# Fitting a nanobody to a bacterial immunity protein

The target is immunity protein 26 of a polymorphic toxin system from Paenibacillaceae, or possibly one domain of it. The site is a patch of strands and neighbouring loops, with aromatic, aliphatic and charged side chains.

Target sequence: MVRRKKAGTTKLGVNTKGKRKLVHCERSYFWYVKEDDEDYGRIKLFIVSDDKKFIVSYEVGQSKQVRIPFIVVMGLEFGGLKNGGRSSWVRVQTPLWDDEVITPGLVKTIIEWSLMGKESLVFVDWNGNVIC

Starting nanobody: QVQLQESGGGSVQAGGSLKLSCAASGRIYSIEIVGWFRQAPGQDREFVATILRDGSPDYADSVKGRFTISRDNAKNTGYLQMNSLKPEDTAVYYCAALVFIGDNWFDIEEYWGQGTQVTVSS

Predicted structure:
Amino acid sequence: MVRRKKAGTTKLGVNTKGKRKLVHCERSYFWYVKEDDEDYGRIKLFIVSDDKKFIVSYEVGQSKQVRIPFIVVMGLEFGGLKNGGRSSWVRVQTPLWDDEVITPGLVKTIIEWSLMGKESLVFVDWNGNVIC
Amino acid sequence: QVQLQESGGGSVQAGGSLKLSCAASGRIYSIEIVGWFRQAPGQDREFVATILRDGSPDYADSVKGRFTISRDNAKNTGYLQMNSLKPEDTAVYYCAALVFIGDNWFDIEEYWGQGTQVTVSS
Repeated sequence: MVRRKKAGTTKLGVNTKGKRKLVHCERSYFWYVKEDDEDYGRIKLFIVSDDKKFIVSYEVGQSKQVRIPFIVVMGLEFGGLKNGGRSSWVRVQTPLWDDEVITPGLVKTIIEWSLMGKESLVFVDWNGNVIC
Repeated sequence: QVQLQESGGGSVQAGGSLKLSCAASGRIYSIEIVGWFRQAPGQDREFVATILRDGSPDYADSVKGRFTISRDNAKNTGYLQMNSLKPEDTAVYYCAALVFIGDNWFDIEEYWGQGTQVTVSS
């Protein structure tokens, strides 16, 4: 079991108490890392735009797992979602990101990928298994 | 800090109807999304429906036209009207919500109810 440190440390690459602001392409985002109290060791990065149209959640540590990583899309704004499909609270596969440490640079990368146009998305279940 | 309480489950014959409720209580600034998911024995949890704060709904294909999701923002309560029920709708139904909590509109949390059993007999 990995012990967690309080705010101001990067042990486990996580600051679970700080909220950070990031400006990207003249939009403001807040991001922070939060421990899931129900699942010891599950740590989530939340990224929320100021207007709340962009909301995603990403489980930290997926770069070390064998399965293809995924992100939870909660807000209405996400590149590649199409009319007539599911539009909220969906899980989609992502590129492999180096998420050992959650940095402003990684957050920017996630925002950019999330917003860019994509021809198709691969939807997954709670465990990351592809669903049709 | 926030609790979700489902109600309205039970047993009905095929073709019948049930209405599920999900009441949220606690330190709630706003509820952005209410969702319903279900899990049948031996199956993975599956998406049923979501409804956004503005009332925009979304449904799984298997329930479109039979189920209607709604919400009452003043009561912090979501609803799932289930009509034309089939035996394959038998499952534990879970309410979920994405909530901004307390006095801090930045603090977003995901909450789940304990589940309510729905059983549809042929």

Every structure and outcome here comes from computation, and none from a laboratory measurement. Residues are numbered sequentially along each chain, without an antibody numbering scheme. Each step mutates the binder and compares it with the reference, the best design so far.

## 1. L52N/N104D/D107I

In CDR2, L52 rests against target L76. In CDR3, N104 has no lasting contact and D107 grazes target K19, Y32 and K34. In what direction, if any, would L52N/N104D/D107I move predicted binding?

Upward, and this variant becomes the reference. D104 forms a salt bridge with target K19 and I107 lies against target Y32, while N52 only brushes the surface. Pairing an acid with a lysine and covering an aromatic ring may both help, but the binder also repositions, so no single mutation can take the credit.

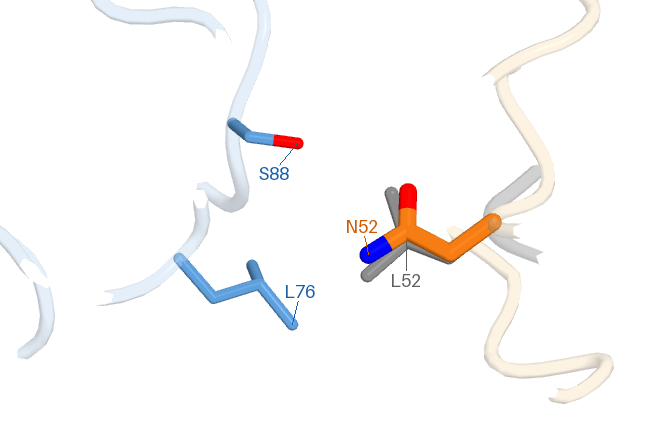
L52N near target L76 and S88, with the old side chain gray, the new one orange and target residues blue. Dashes in these pictures mark polar contacts in a single prediction; the discussion ignores those that don't recur across predictions.

## 2. N52V/I108V

Binder N52 skims target L76 and S88. In CDR3, I108 touches target F46, I55 and M74, and its backbone hydrogen-bonds to target Y32. Does N52V/I108V weaken or strengthen the modelled association?

It weakens it, so the reference stays. V52 remains peripheral. V108 keeps the hydrogen bond and target F46 but trades I55 and M74 for V48 as the binder shifts. These contacts do not clearly explain the loss.

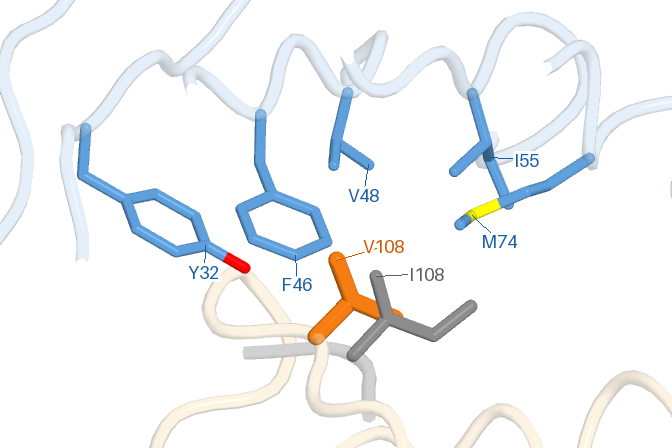
I108V among target Y32, F46, V48, I55 and M74.

## 3. D104Y/W105Y/E110F

In CDR3, D104 pairs with target K19, W105 leans on target F30, D50 and K52, and E110 touches target W89. Is D104Y/W105Y/E110F predicted to bind more tightly than the reference?

No, predicted binding is far weaker, and the mutations are dropped. The variant cannot be placed reliably on the target, so its contacts are unknown. Removing two acids near a lysine-rich site is one possible cause.

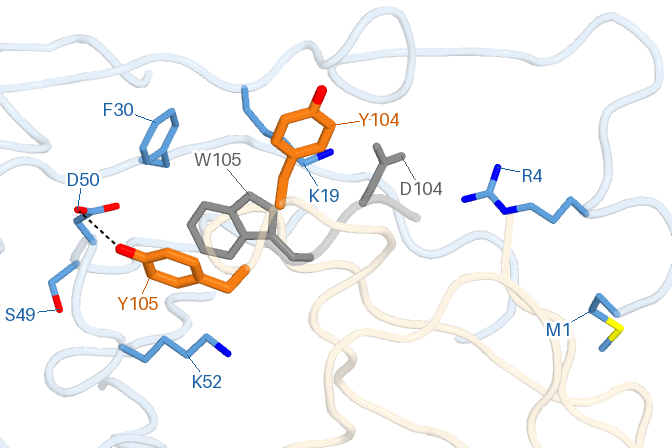
W105Y and D104Y near target K19, F30, D50 and K52.

## 4. W105P/I108A

Binder W105 covers target F30, D50 and K52, while I108 meets target F46, I55 and M74. Which way does predicted affinity move with W105P/I108A?

Upward, and both mutations are carried forward. P105 makes a backbone hydrogen bond to target K52, and A108 retains only its backbone bond to target Y32. The binder resettles, bringing L98 against target I55 and D104 against target K19. Less bulk and a stiffer backbone may let the loop seat better, though the two effects cannot be separated.

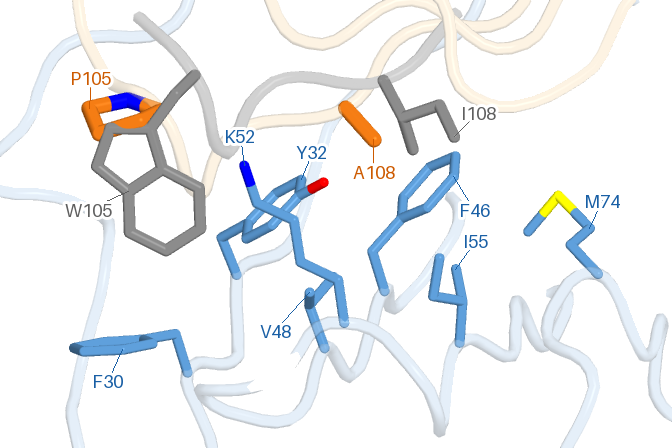
I108A and W105P beside target F30, Y32, F46, K52, I55 and M74.

## 5. L98H

CDR3 residue L98 nestles among target I55, M74 and W89. In what direction, if any, would L98H move computed binding?

Sharply downward, and leucine stays. H98 keeps only target M74, and binder E32 loses touch with target I55. A flat, polar imidazole probably suits this hydrophobic cluster much less well than a branched aliphatic side chain.

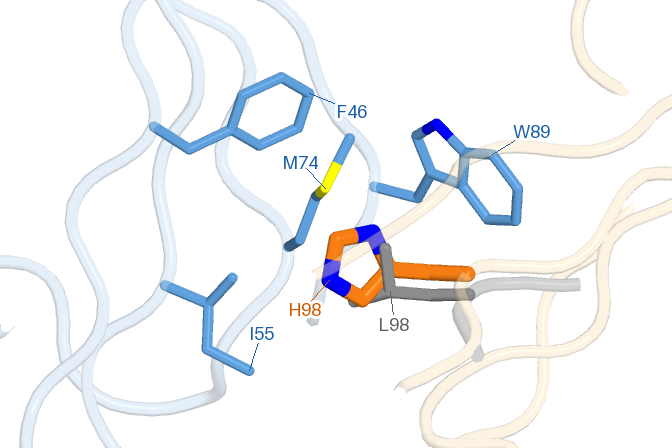
L98H with target F46, I55, M74 and W89.

## 6. F100V/D104Y/I107V

In CDR3, F100 spans target V48, K52 and I55, D104 pairs with target K19, and I107 lies against target K19 and Y32. Does F100V/D104Y/I107V weaken or strengthen the predicted association?

It weakens it greatly, and the reference holds. V100 makes no consistent contact, V107 only grazes target Y32, and Y104 touches target F30 in place of the salt bridge. The binder moves and P105 loses its hydrogen bond. Shorter hydrophobic side chains and the missing charge could all contribute.

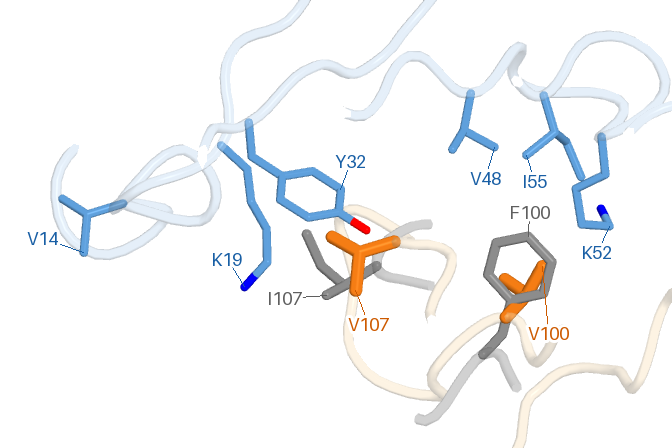
I107V and F100V near target K19, Y32, V48, K52 and I55.

## 7. P105L/F106N

Binder P105 bonds through its backbone to target K52, and F106 sits against target F30, D50 and K52. Is P105L/F106N expected to bind more tightly than the reference?

No, modelled binding is weaker, and neither mutation is kept. L105 preserves the backbone bond, while N106 touches target F30 and hydrogen-bonds to target K19. The loop may miss proline's rigidity, but the second mutation leaves that uncertain.

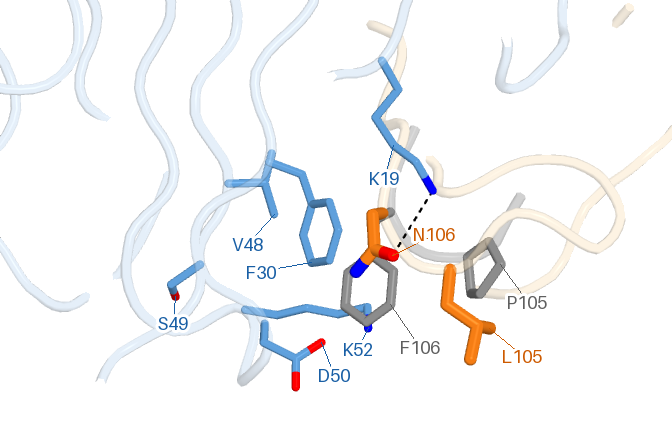
F106N and P105L near target K19, F30, D50 and K52.

## 8. V34M/P105S

V34 in CDR1 has no regular contact with the target, and P105 supplies the backbone bond to target K52. Which way does computed affinity move with V34M/P105S?

Downward, leaving the reference in place. M34 also stays clear of the target, and S105 keeps the bond, so the contacts offer no explanation. A looser CDR3 would fit both this step and the previous one, although methionine could also disturb the nanobody's interior.

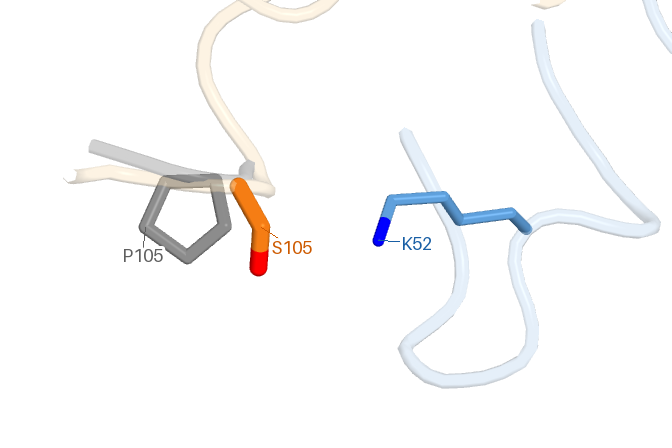
P105S beside target K52.

## 9. E32Y/A108P

Binder E32, in CDR1, touches target I55, and the backbone of A108 bonds to target Y32. In what direction, if any, would E32Y/A108P move predicted binding?

Downward, so both are set aside. The new tyrosine touches target I55 and M74 and bonds to the M74 backbone. P108 meets the same residues but loses the bond to target Y32, plausibly because proline has no amide hydrogen. As the binder shifts, I33, R45 and L98 lose contacts, which may outweigh those gained.

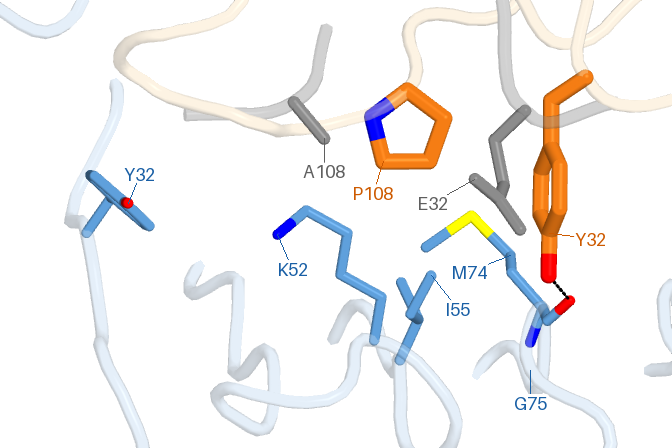
E32Y and A108P near target Y32, I55, M74 and G75.

## 10. F100I

The ring of binder F100 reaches target V48, K52 and I55. Does F100I weaken or strengthen the modelled association?

It weakens it substantially, and phenylalanine stays. I100 touches only target K52. Hydrophobicity alone appears insufficient: like valine in step 6, isoleucine seems to lack the reach and breadth to cover target V48 and I55.

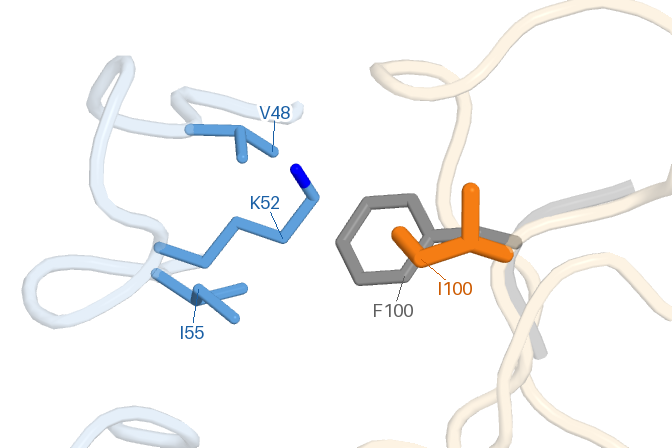
F100I with target V48, K52 and I55.

## 11. P105Y/I107D

Binder P105 holds the backbone bond to target K52, and I107 rests on target K19 and Y32. Is P105Y/I107D predicted to bind more tightly than the reference?

No, computed binding is much weaker, and the variant is discarded. Y105 only brushes target K52 as the binder repositions. D107 gains a salt bridge with target K34 but leaves target Y32. The new charge pair apparently cannot make up for the lost packing and backbone bond.

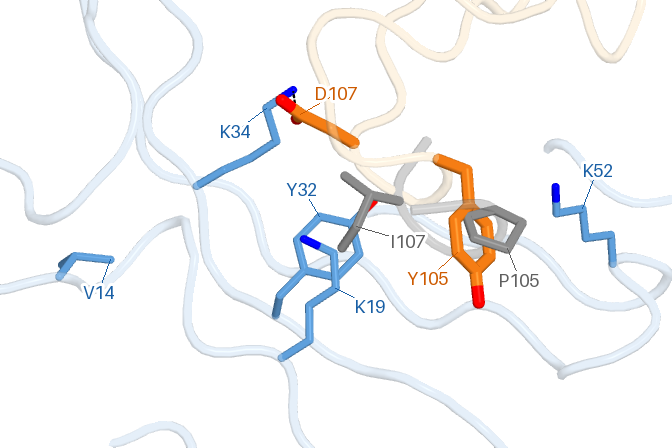
I107D and P105Y near target K19, Y32, K34 and K52.

## 12. F106D/A108K

Binder F106 lies against target F30, D50 and K52, while A108 bonds through its backbone to target Y32. Which way does predicted affinity move with F106D/A108K?

Steeply downward, and the reference is unchanged. No trustworthy arrangement of the complex emerges. A long, charged lysine may fit poorly by the hydrophobic surface that position 108 faces, but this step alone cannot assign blame.

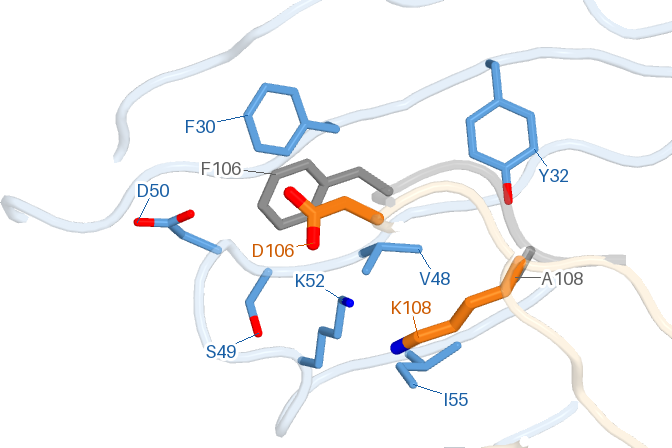
F106D and A108K, laid onto the earlier design's pose, near target F30, Y32, D50, K52 and I55.

## 13. T50I/N52S

In CDR2, T50 grazes target S88, and N52 touches target L76 and hydrogen-bonds to target S88. In what direction, if any, would T50I/N52S move modelled binding?

In neither; it stays about level, and the reference is retained. I50 reaches target S87, S88 and W89, while S52 gives up the hydrogen bond. Binder D58 and F100 also lose some packing, so gains and losses may cancel.

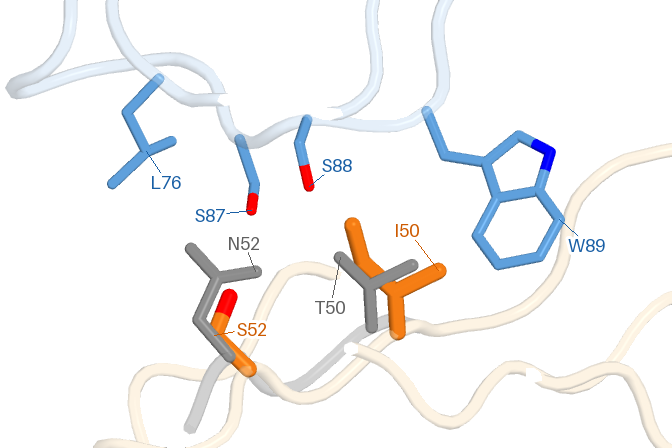
T50I and N52S near target L76, S87, S88 and W89.

## 14. T50Q

Binder T50 makes only glancing contact with target S88. Does T50Q weaken or strengthen the predicted association?

It weakens it, and threonine remains. Q50 hydrogen-bonds to target S87 and the S88 backbone and touches target W89. However, binder L98 loses target W89, and framework R45 loses target W126. The added polar bonds seem to come at the expense of more useful tryptophan packing.

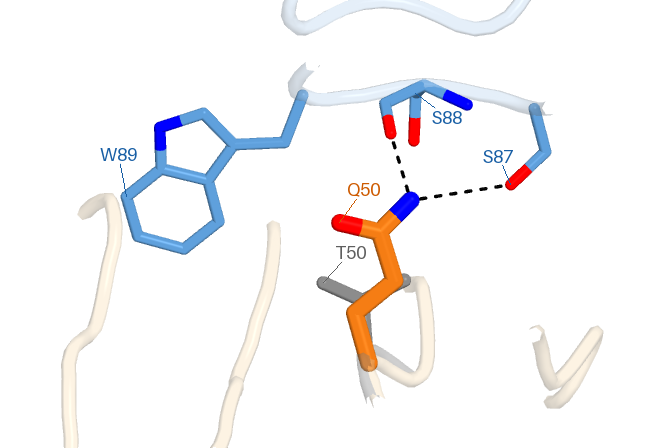
T50Q beside target S87, S88 and W89.

## 15. D58N/D104S/F106N

D58 in CDR2 forms a salt bridge with target R86, D104 forms one with target K19, and F106 touches target F30, D50 and K52. Is D58N/D104S/F106N expected to bind more tightly than the reference?

No, predicted binding is weaker, and none is kept. N58 still touches target R86, S104 skims target K19, and N106 meets target K19 and F30. The salt bridges vanish, and in the shifted complex F100 leaves target I55. Lost charge complementarity is a likely contributor.

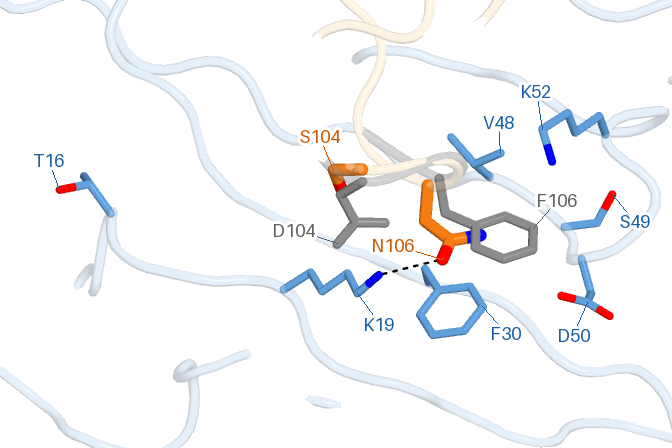
F106N and D104S near target K19, F30, D50 and K52.

## 16. E109S

CDR3 residue E109 lies along target K34 and forms a salt bridge with it. Which way does computed affinity move with E109S?

Essentially nowhere, so the reference stands. S109 only brushes target K34, D36 and F46, and binder F37 loses contact with target W126. The salt bridge seems to add little, perhaps because water serves those charges nearly as well.

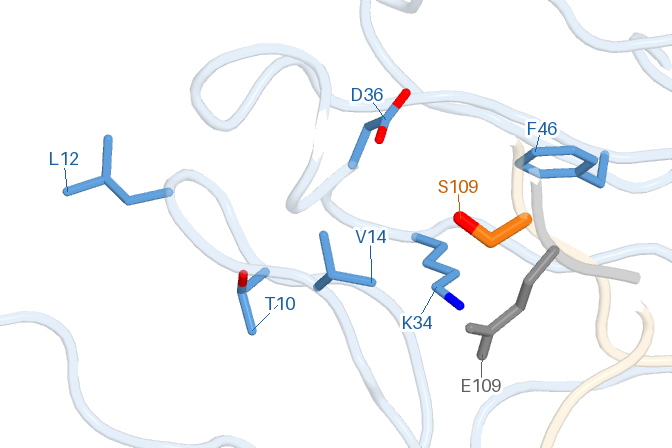
E109S near target K34, D36 and F46.

## 17. F106D

Binder F106 sits against target F30, D50 and K52. In what direction, if any, would F106D alone move predicted binding?

Upward, and it becomes the reference. The binder shifts, and D106 touches target F30 and joins D104 in pairing with target K19. That attraction appears to outweigh the nearby negative charge of target D50 and the loss of binder N52's bond to target S88. In hindsight, the decline in step 12 points to A108K, alone or in combination.

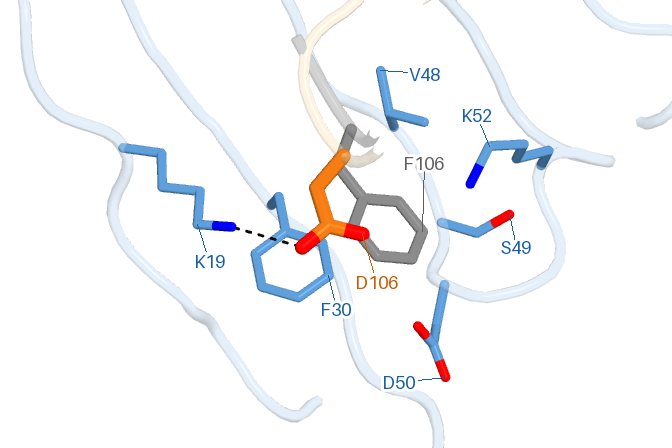
F106D near target K19, F30, D50 and K52.

## What this target wants from a binder

The best design carries L52N/N104D/W105P/F106D/D107I/I108A. It is predicted to bind far better than the starting nanobody, with a confidently modelled interface.

Final sequence: QVQLQESGGGSVQAGGSLKLSCAASGRIYSIEIVGWFRQAPGQDREFVATINRDGSPDYADSVKGRFTISRDNAKNTGYLQMNSLKPEDTAVYYCAALVFIGDDPDIAEEYWGQGTQVTVSS

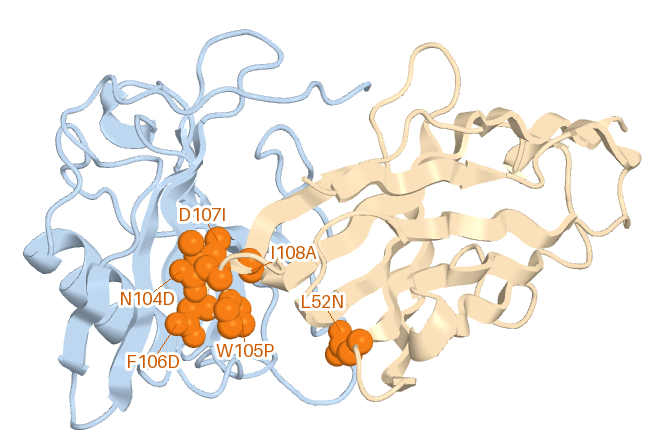
The final complex, with the target pale blue, the binder pale orange and side chains that differ from the start as orange spheres.

The predictions favor an interface led by CDR3, with leucine at 98 against target I55, M74 and W89, and phenylalanine at 100 across target V48, K52 and I55. Single mutations support both choices. Binder I33, F37, R45 and W112 add packing around target W89 and W126, though they go untested.

Near target K19, the predictions favor acids: aspartate at 106 helps on its own, and every variant that removes D104 fares worse. They also lean toward proline at 105, isoleucine at 107 against target Y32, and alanine at 108 with its backbone bond intact, although that evidence comes from combined mutations. Binder position 109 tolerates losing its charge.

They argue against histidine at 98, smaller branched side chains at 100, glutamine at 50 and, less certainly, lysine or proline at 108. A new hydrogen bond or salt bridge is unlikely to pay in these models if it costs the central hydrophobic packing.